The target is a DUF1830 domain-containing protein from Oscillatoriales.

Target sequence: MTLTLDQLPASYGIKKLCCYFNESDKVQVVRISNIQNWYLERVVFPQEDFLFEAPSKAELEVYQDATEGVQLLAKHSCSSLLVEEGHESKSAS

Starting minibinder: NNANRAYYEAMMELSIRQVLEQAREALRRLRAMSREKQREYGPQLNLHVLFVEEVIEMAKGSERLREKYLRELEDLLRELREYMREVAQ

Here is the predicted structure of the unmutated complex.
């Protein structure tokens, strides 16, 4: 369960459903810290989808252990991670 | 400035709680995996070790957070390191 502050600032715009897929064979931690009064962190195992709601301004940081320590591997705008209607991520049933 | 301090402490506490929760989740999930997967992914928990170390320093910056979380964080750090050593053998 993601914890947030009791009150978010008004007017982030519309929150959208997003999906991040860990394409790698390594454990990752993803983090959103660029939204005032809001913080999200989640471990994402290899080949796992992570579904979350975020304002379009949110940036998802991806951290991974590397040979020289923990690296910020990527930043994704959450607008680039949107889940479109009728589209499914790589979850199996 | 009391509002600013309360805000920063609340954000620090959220960070501490999520780091605790996610590191424990990673351990729980790994322990449920095959030995092959545990050997493959277990050493990568160094990622969580570093995040736990980071929030330990954060907790030390507030008497309340130190009192509330420091022992729990240190116990988790020890557990992570012990697990990583076990799976690396």
């Amino acid at each position: 369960m993601t914890l947030t502050l009791d009150q978010l600032p008004a007017s982030y715009g519309i929150k959208k459903l997003c999906c991040y897929f860990n394409e790698s064979d390594k454990v990752q931690v993803v983090r959103i810290s660029n939204i005032q009064n809001w913080y999200l962190e989640r471990v994402v195992f290899p080949q796992e989808d992570f579904l979350f709601e975020a304002p379009s301004k949110a940036e998802l940081e991806v951290y991974q252990d590397a040979t020289e320590g923990v690296q910020l591997l990527a930043k994704h705008s959450c607008s680039s991670l949107l889940v479109e209607e009728g589209h499914e991520s790589k979850s199996a049933s | 400035n009391n509002a600013n301090r309360a805000y920063y402490e609340a954000m620090m506490e959220l960070s501490i709680r999520q780091v605790l929760e996610q590191a424990r989740e990673a351990l729980r999930r790994l322990r449920a995996m095959s030995r092959e997967k545990q050997r493959e992914y277990g050493p990568q928990l160094n990622l969580h070790v570093l995040f736990v170390e980071e929030v330990i320093e954060m907790a030390k910056g507030s008497e309340r957070l130190r009192e509330k979380y420091l022992r729990e964080l240190e116990d988790l750090l020890r557990e992570l390191r012990e697990y990583m050593r076990e799976v690396a053998q």

All structures and binding changes here are computed rather than measured, reflecting how a prediction model rates each variant's interface.

## Variant 1

Problem: Binder Gln22 touches target Glu41 and Arg42 and hydrogen-bonds to the Val43 backbone; binder Ala26 meets target Phe45. Is p.Gln22Lys/p.Ala26Gly predicted to bind worse?

Solution: Yes, far worse. The model cannot place the binder reliably, so neither mutation can be singled out.

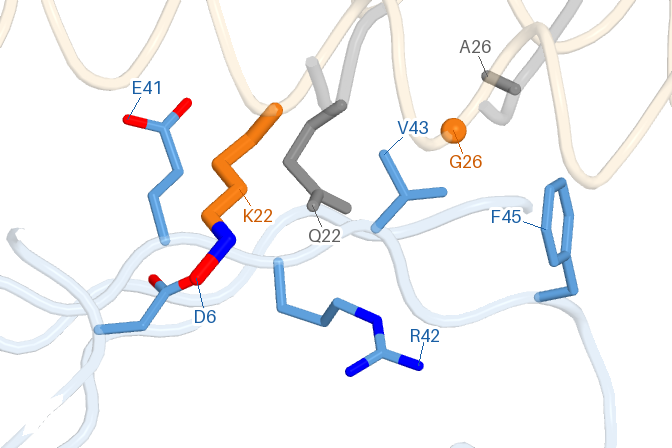
p.Gln22Lys/p.Ala26Gly near target Glu41, Val43 and Phe45, with old side chains gray, new ones orange and target residues blue. Throughout, dashed lines are the polar contacts of just the one model drawn; some don't hold up in repeat predictions, and the text doesn't count them.

## Variant 2

Problem: Binder Leu50, in helix 2, rests against target Val70. Is p.Leu50Val harmful or helpful to the complex?

Solution: Helpful, by prediction, and it enters the working design. Valine keeps the Val70 contact, while binder Leu47 gains target Val27. A shorter side chain may let the helix settle closer.

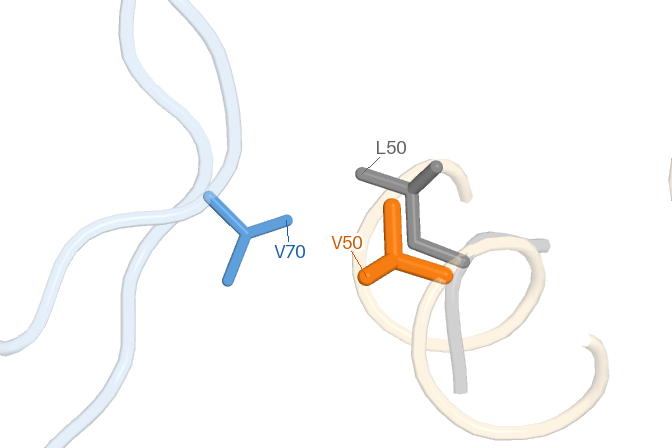
p.Leu50Val beside target Val70.

## Variant 3

Problem: Binder Val19, in helix 1, grazes target Glu41. Evaluate p.Val19Tyr against the working design.

Solution: It probably underperforms by far. Tyrosine presses against Glu41, but binder Gln18, Gln22 and Asn46 lose hydrogen bonds, and binder Arg29 nears the like-charged target Arg42. The ring may wedge the partners out of alignment.

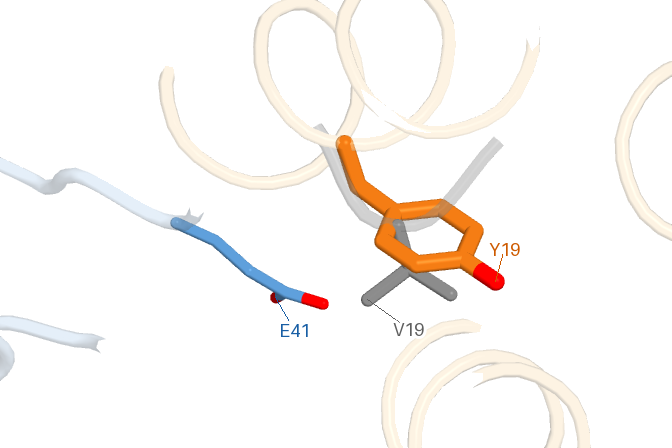
p.Val19Tyr beside target Glu41.

## Variant 4

Problem: Binder Gln22, in helix 1, hydrogen-bonds to the backbone of target Val43. Is p.Gln22Ile expected to bind worse?

Solution: Yes, much worse. Isoleucine touches target Val29, Glu41 and Arg42, but its side chain cannot hydrogen-bond. Binder Tyr7, Met11 and Ser15 also lose contacts, suggesting that glutamine positions the whole helix.

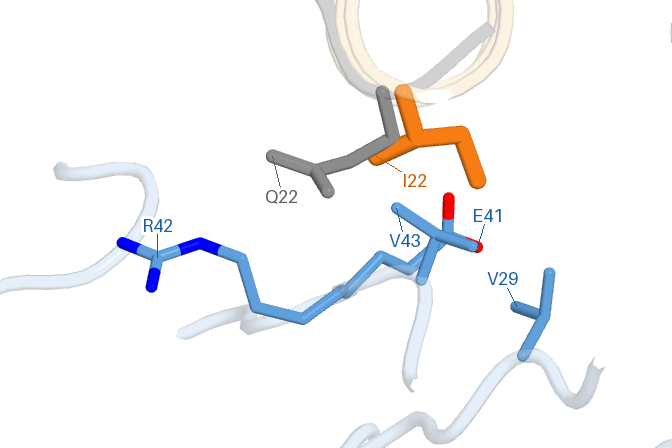
p.Gln22Ile among target Val29, Glu41, Arg42 and Val43.

## Variant 5

Problem: Binder Leu47, in helix 2, sits among target residues 27–29, 63–65 and Val70. Does p.Leu47Val harm or help the complex?

Solution: It is predicted to help and is carried forward. Valine retains target Val29, Gln64, Asp65 and Val70, and binder His48 now reaches Val29 too. Less bulk probably eases a crowded site.

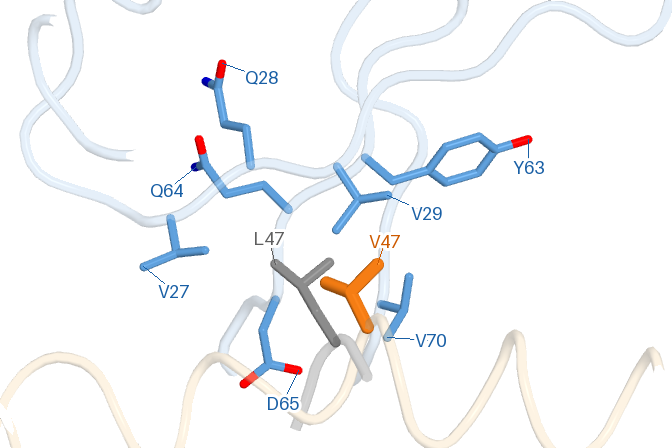
p.Leu47Val among target Val29, Tyr63, Gln64, Asp65 and Val70.

## Variant 6

Problem: Binder Val47 contacts target Val29, Gln64, Asp65 and Val70. Evaluate p.Val47Ile against the working design.

Solution: It probably underperforms. Isoleucine keeps those neighbors and adds target Gln28. Since valine beats both leucine and isoleucine, compactness seems to matter more here than extra contact.

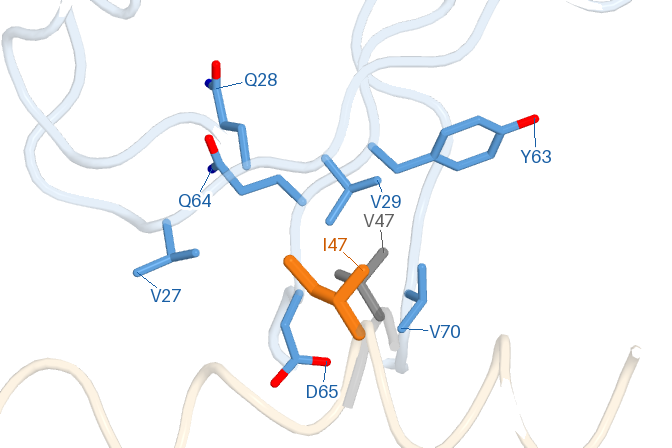
p.Val47Ile among target Gln28, Val29, Gln64, Asp65 and Val70.

## Variant 7

Problem: With valines at positions 47 and 50, binder Val19 brushes target Tyr39 and Glu41. Is p.Val19Tyr predicted to bind worse in this setting?

Solution: Yes, far worse again. Tyrosine hydrogen-bonds to target Arg31 and Tyr39, but binder Gln18 and Gln22 lose bonds to the target backbone. The new bonds apparently cannot offset the disturbance from its bulk.

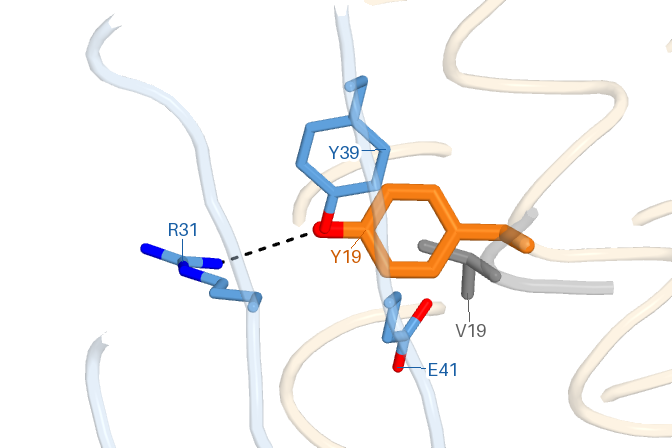
p.Val19Tyr near target Arg31, Tyr39 and Glu41.

## Variant 8

Problem: Binder Gln18, in helix 1, hydrogen-bonds to the backbone of target Tyr39 and Glu41. Is p.Gln18Tyr harmful or helpful?

Solution: Neither; the prediction is roughly neutral, and Gln18 stays. Tyrosine lies along target Tyr39, Leu40 and Glu41, while binder Tyr7 and Leu14 gain contacts. Either packing compensates or the lost bonds contribute little.

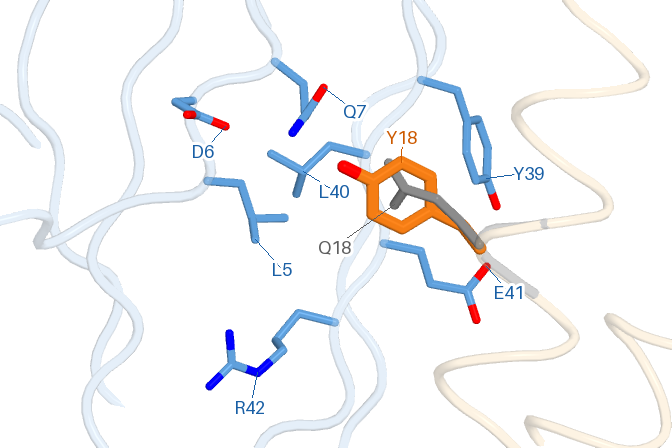
p.Gln18Tyr along target Tyr39, Leu40 and Glu41.

## Variant 9

Problem: Binder Gln18 makes those same backbone bonds, while Met58, in helix 2, has no consistent target partner. Evaluate p.Gln18Gly/p.Met58Gly against the working design.

Solution: It probably outperforms it, and both mutations are kept. Gly18 only skims target Tyr39 and Glu41, and Gly58 remains unengaged. Binder Tyr7 shifts from target Asn37 to Gln36, and binder Leu14 reaches Asn37. Helix 1 may reseat, but neither mutation can be credited alone.

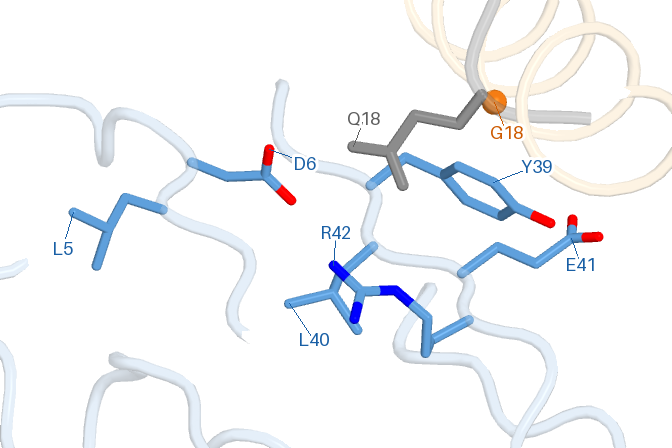
p.Gln18Gly near target Tyr39, Leu40 and Glu41.

## Variant 10

Problem: Binder Gln44, in helix 2, touches target Lys26 and hydrogen-bonds to the Val27 backbone. Is p.Gln44Met expected to bind worse?

Solution: Yes, much worse. Methionine meets target Val27 and Val43 without that bond, and binder Gln22 loses its own backbone bond. The amide probably provides an anchor that nonpolar contact cannot replace.

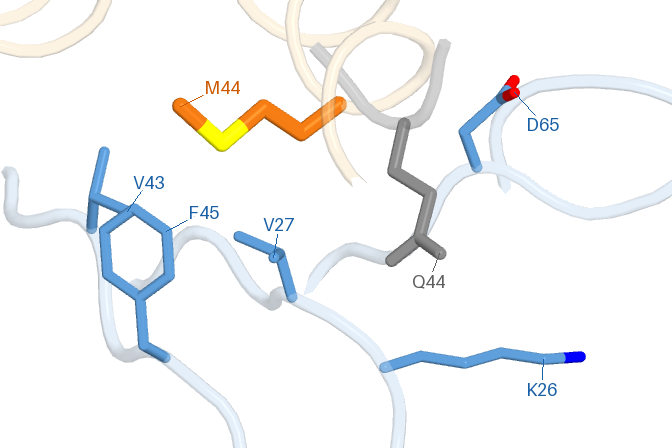
p.Gln44Met near target Lys26, Val27 and Val43.

## Variant 11

Problem: Binder Arg29, in helix 1, leans on target Phe45 and forms a salt bridge with Glu48; binder Glu40 scarcely reaches target Asp25. Is p.Arg29Ile/p.Glu40Asp harmful or helpful?

Solution: Very harmful, the model predicts. Ile29 retains Phe45 but cannot pair with Glu48, and Asp40 has no lasting contact. The lost salt bridge is the likelier cause, though the mutations are not tested separately.

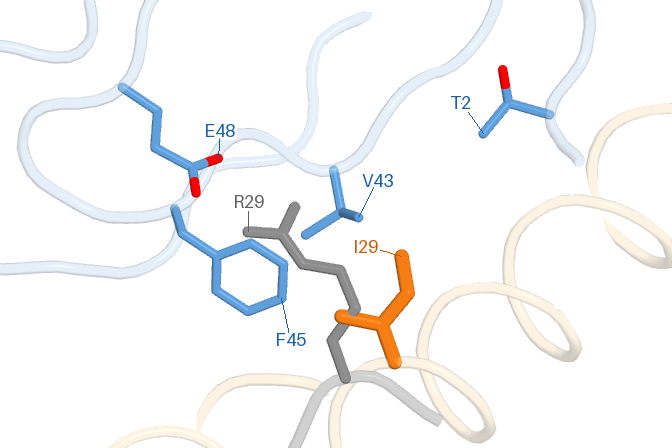
p.Arg29Ile near target Phe45 and Glu48.

## Variant 12

Problem: Binder Tyr7, early in helix 1, touches target loop residue Gln36. Evaluate p.Tyr7Ser against the working design.

Solution: It probably matches it, so Tyr7 remains. Serine hydrogen-bonds to Gln36, and binder Met11 gains target Ser33 and Tyr39. These contacts may make up for the ring.

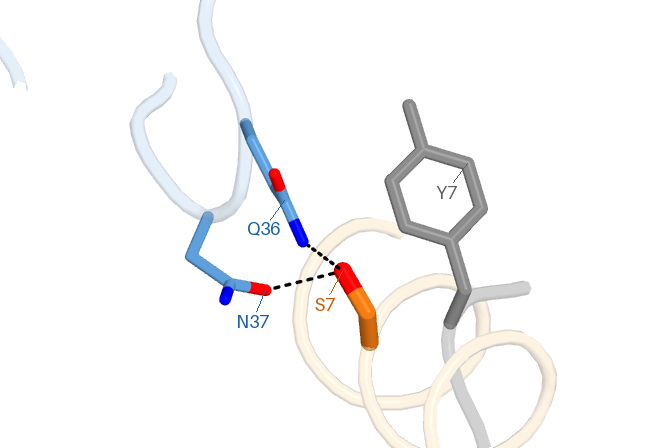
p.Tyr7Ser beside target Gln36 and Asn37.

## Variant 13

Problem: Binder Leu14 touches target Asn37, and binder Arg29 engages target Phe45 and Glu48. Is p.Leu14Tyr/p.Arg29Trp predicted to bind worse?

Solution: Yes, far worse, with no dependable arrangement of the complex. Tryptophan cannot form arginine's salt bridge, but either new ring could also fit poorly.

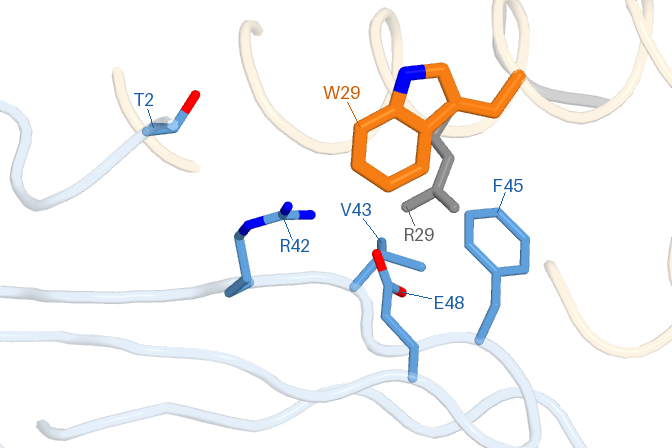
p.Arg29Trp near target Arg42, Phe45 and Glu48.

## Variant 14

Problem: Binder Phe51, in helix 2, nestles against target Val29, Arg31, Glu41 and Tyr63. Does p.Phe51Tyr harm or help the complex?

Solution: It is predicted to harm it greatly. The binder's placement is too uncertain for contacts to explain why. Perhaps the site accommodates an added hydroxyl poorly.

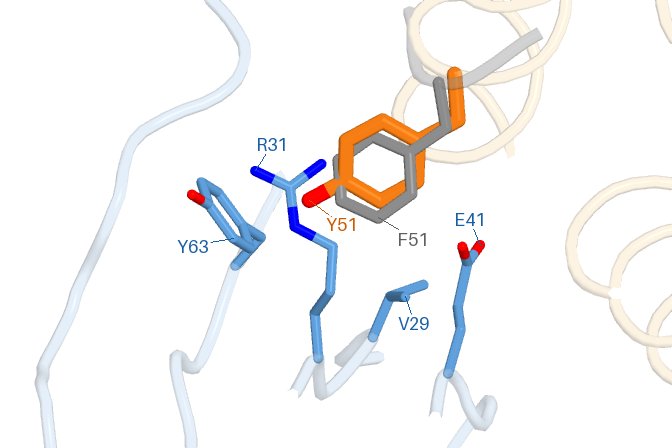
p.Phe51Tyr among target Val29, Arg31, Glu41 and Tyr63.

## Variant 15

Problem: Binder Leu14, in helix 1, rests on target Asn37. Evaluate p.Leu14Met against the working design.

Solution: It probably performs about equally, and Leu14 stays. Methionine keeps Asn37 and adds target Trp38. This loop seems to accept either nonpolar side chain.

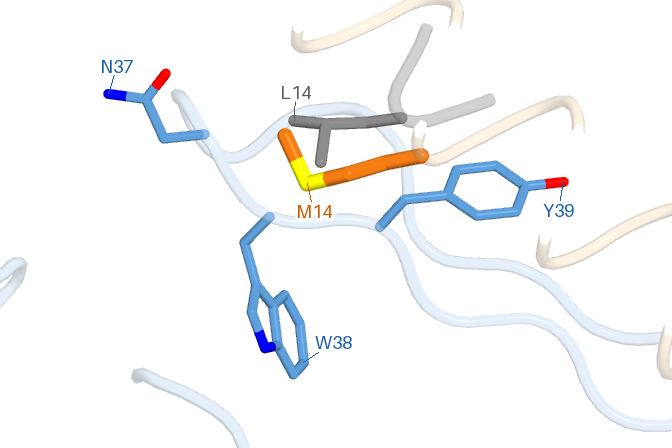
p.Leu14Met beside target Asn37, Trp38 and Tyr39.

## Variant 16

Problem: Binder His48 touches target Val29 and Val43, while binder Phe51 meets target Val29, Arg31, Glu41 and Tyr63. Is p.His48Tyr/p.Phe51Tyr expected to bind worse?

Solution: Yes, far worse. Tyr48 hydrogen-bonds to Glu41, Tyr51 loses touch with it, and binder Gln22 loses its bond to Val43. Since p.Phe51Tyr fares badly alone, it may suffice to explain the drop; Tyr48 does not rescue it.

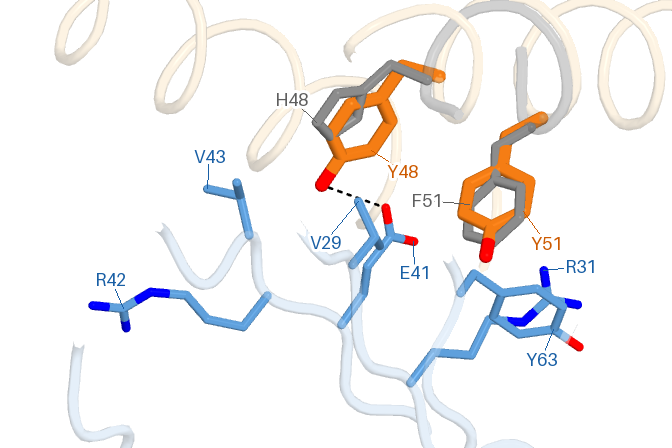
p.His48Tyr/p.Phe51Tyr among target Val29, Arg31, Glu41, Val43 and Tyr63.

## What the predictions favor

The best design carries p.Gln18Gly/p.Leu47Val/p.Leu50Val/p.Met58Gly. Its interface is confidently modelled, and its predicted binding is far better than the start's.

Final sequence: NNANRAYYEAMMELSIRGVLEQAREALRRLRAMSREKQREYGPQLNVHVVFVEEVIEGAKGSERLREKYLRELEDLLRELREYMREVAQ

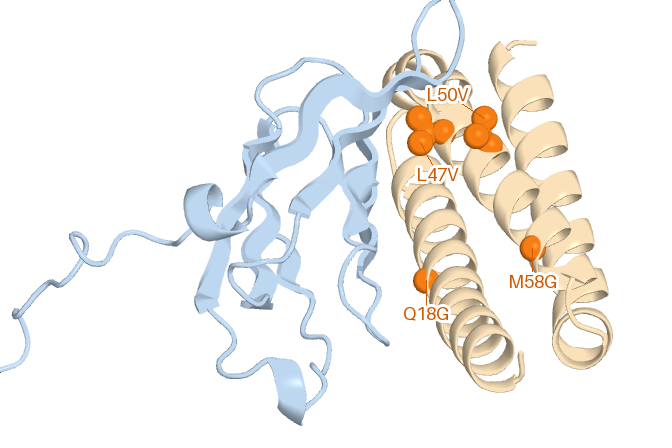
The final complex, with the target pale blue, the binder pale orange and side chains that differ from the start as orange spheres.

The predictions favor glutamines at binder positions 22 and 44, bonded to the backbone of target Val43 and Val27. They prefer compact valines at 47 and 50, facing target Val70, and phenylalanine at 51, against target Val29 and Tyr63. Binder Arg29, paired with target Glu48, looks worth keeping, though the evidence comes from double mutations. Binder Tyr41 on target Phe45, Asn46 on Asp65 and Glu54 on Arg31 also line the interface but go untested.

Binder positions 7, 14 and 18 appear tolerant. The changes to avoid are a bulky ring at 19, extra size at 47, a hydroxyl on the ring at 51 and nonpolar replacements for the two anchoring glutamines.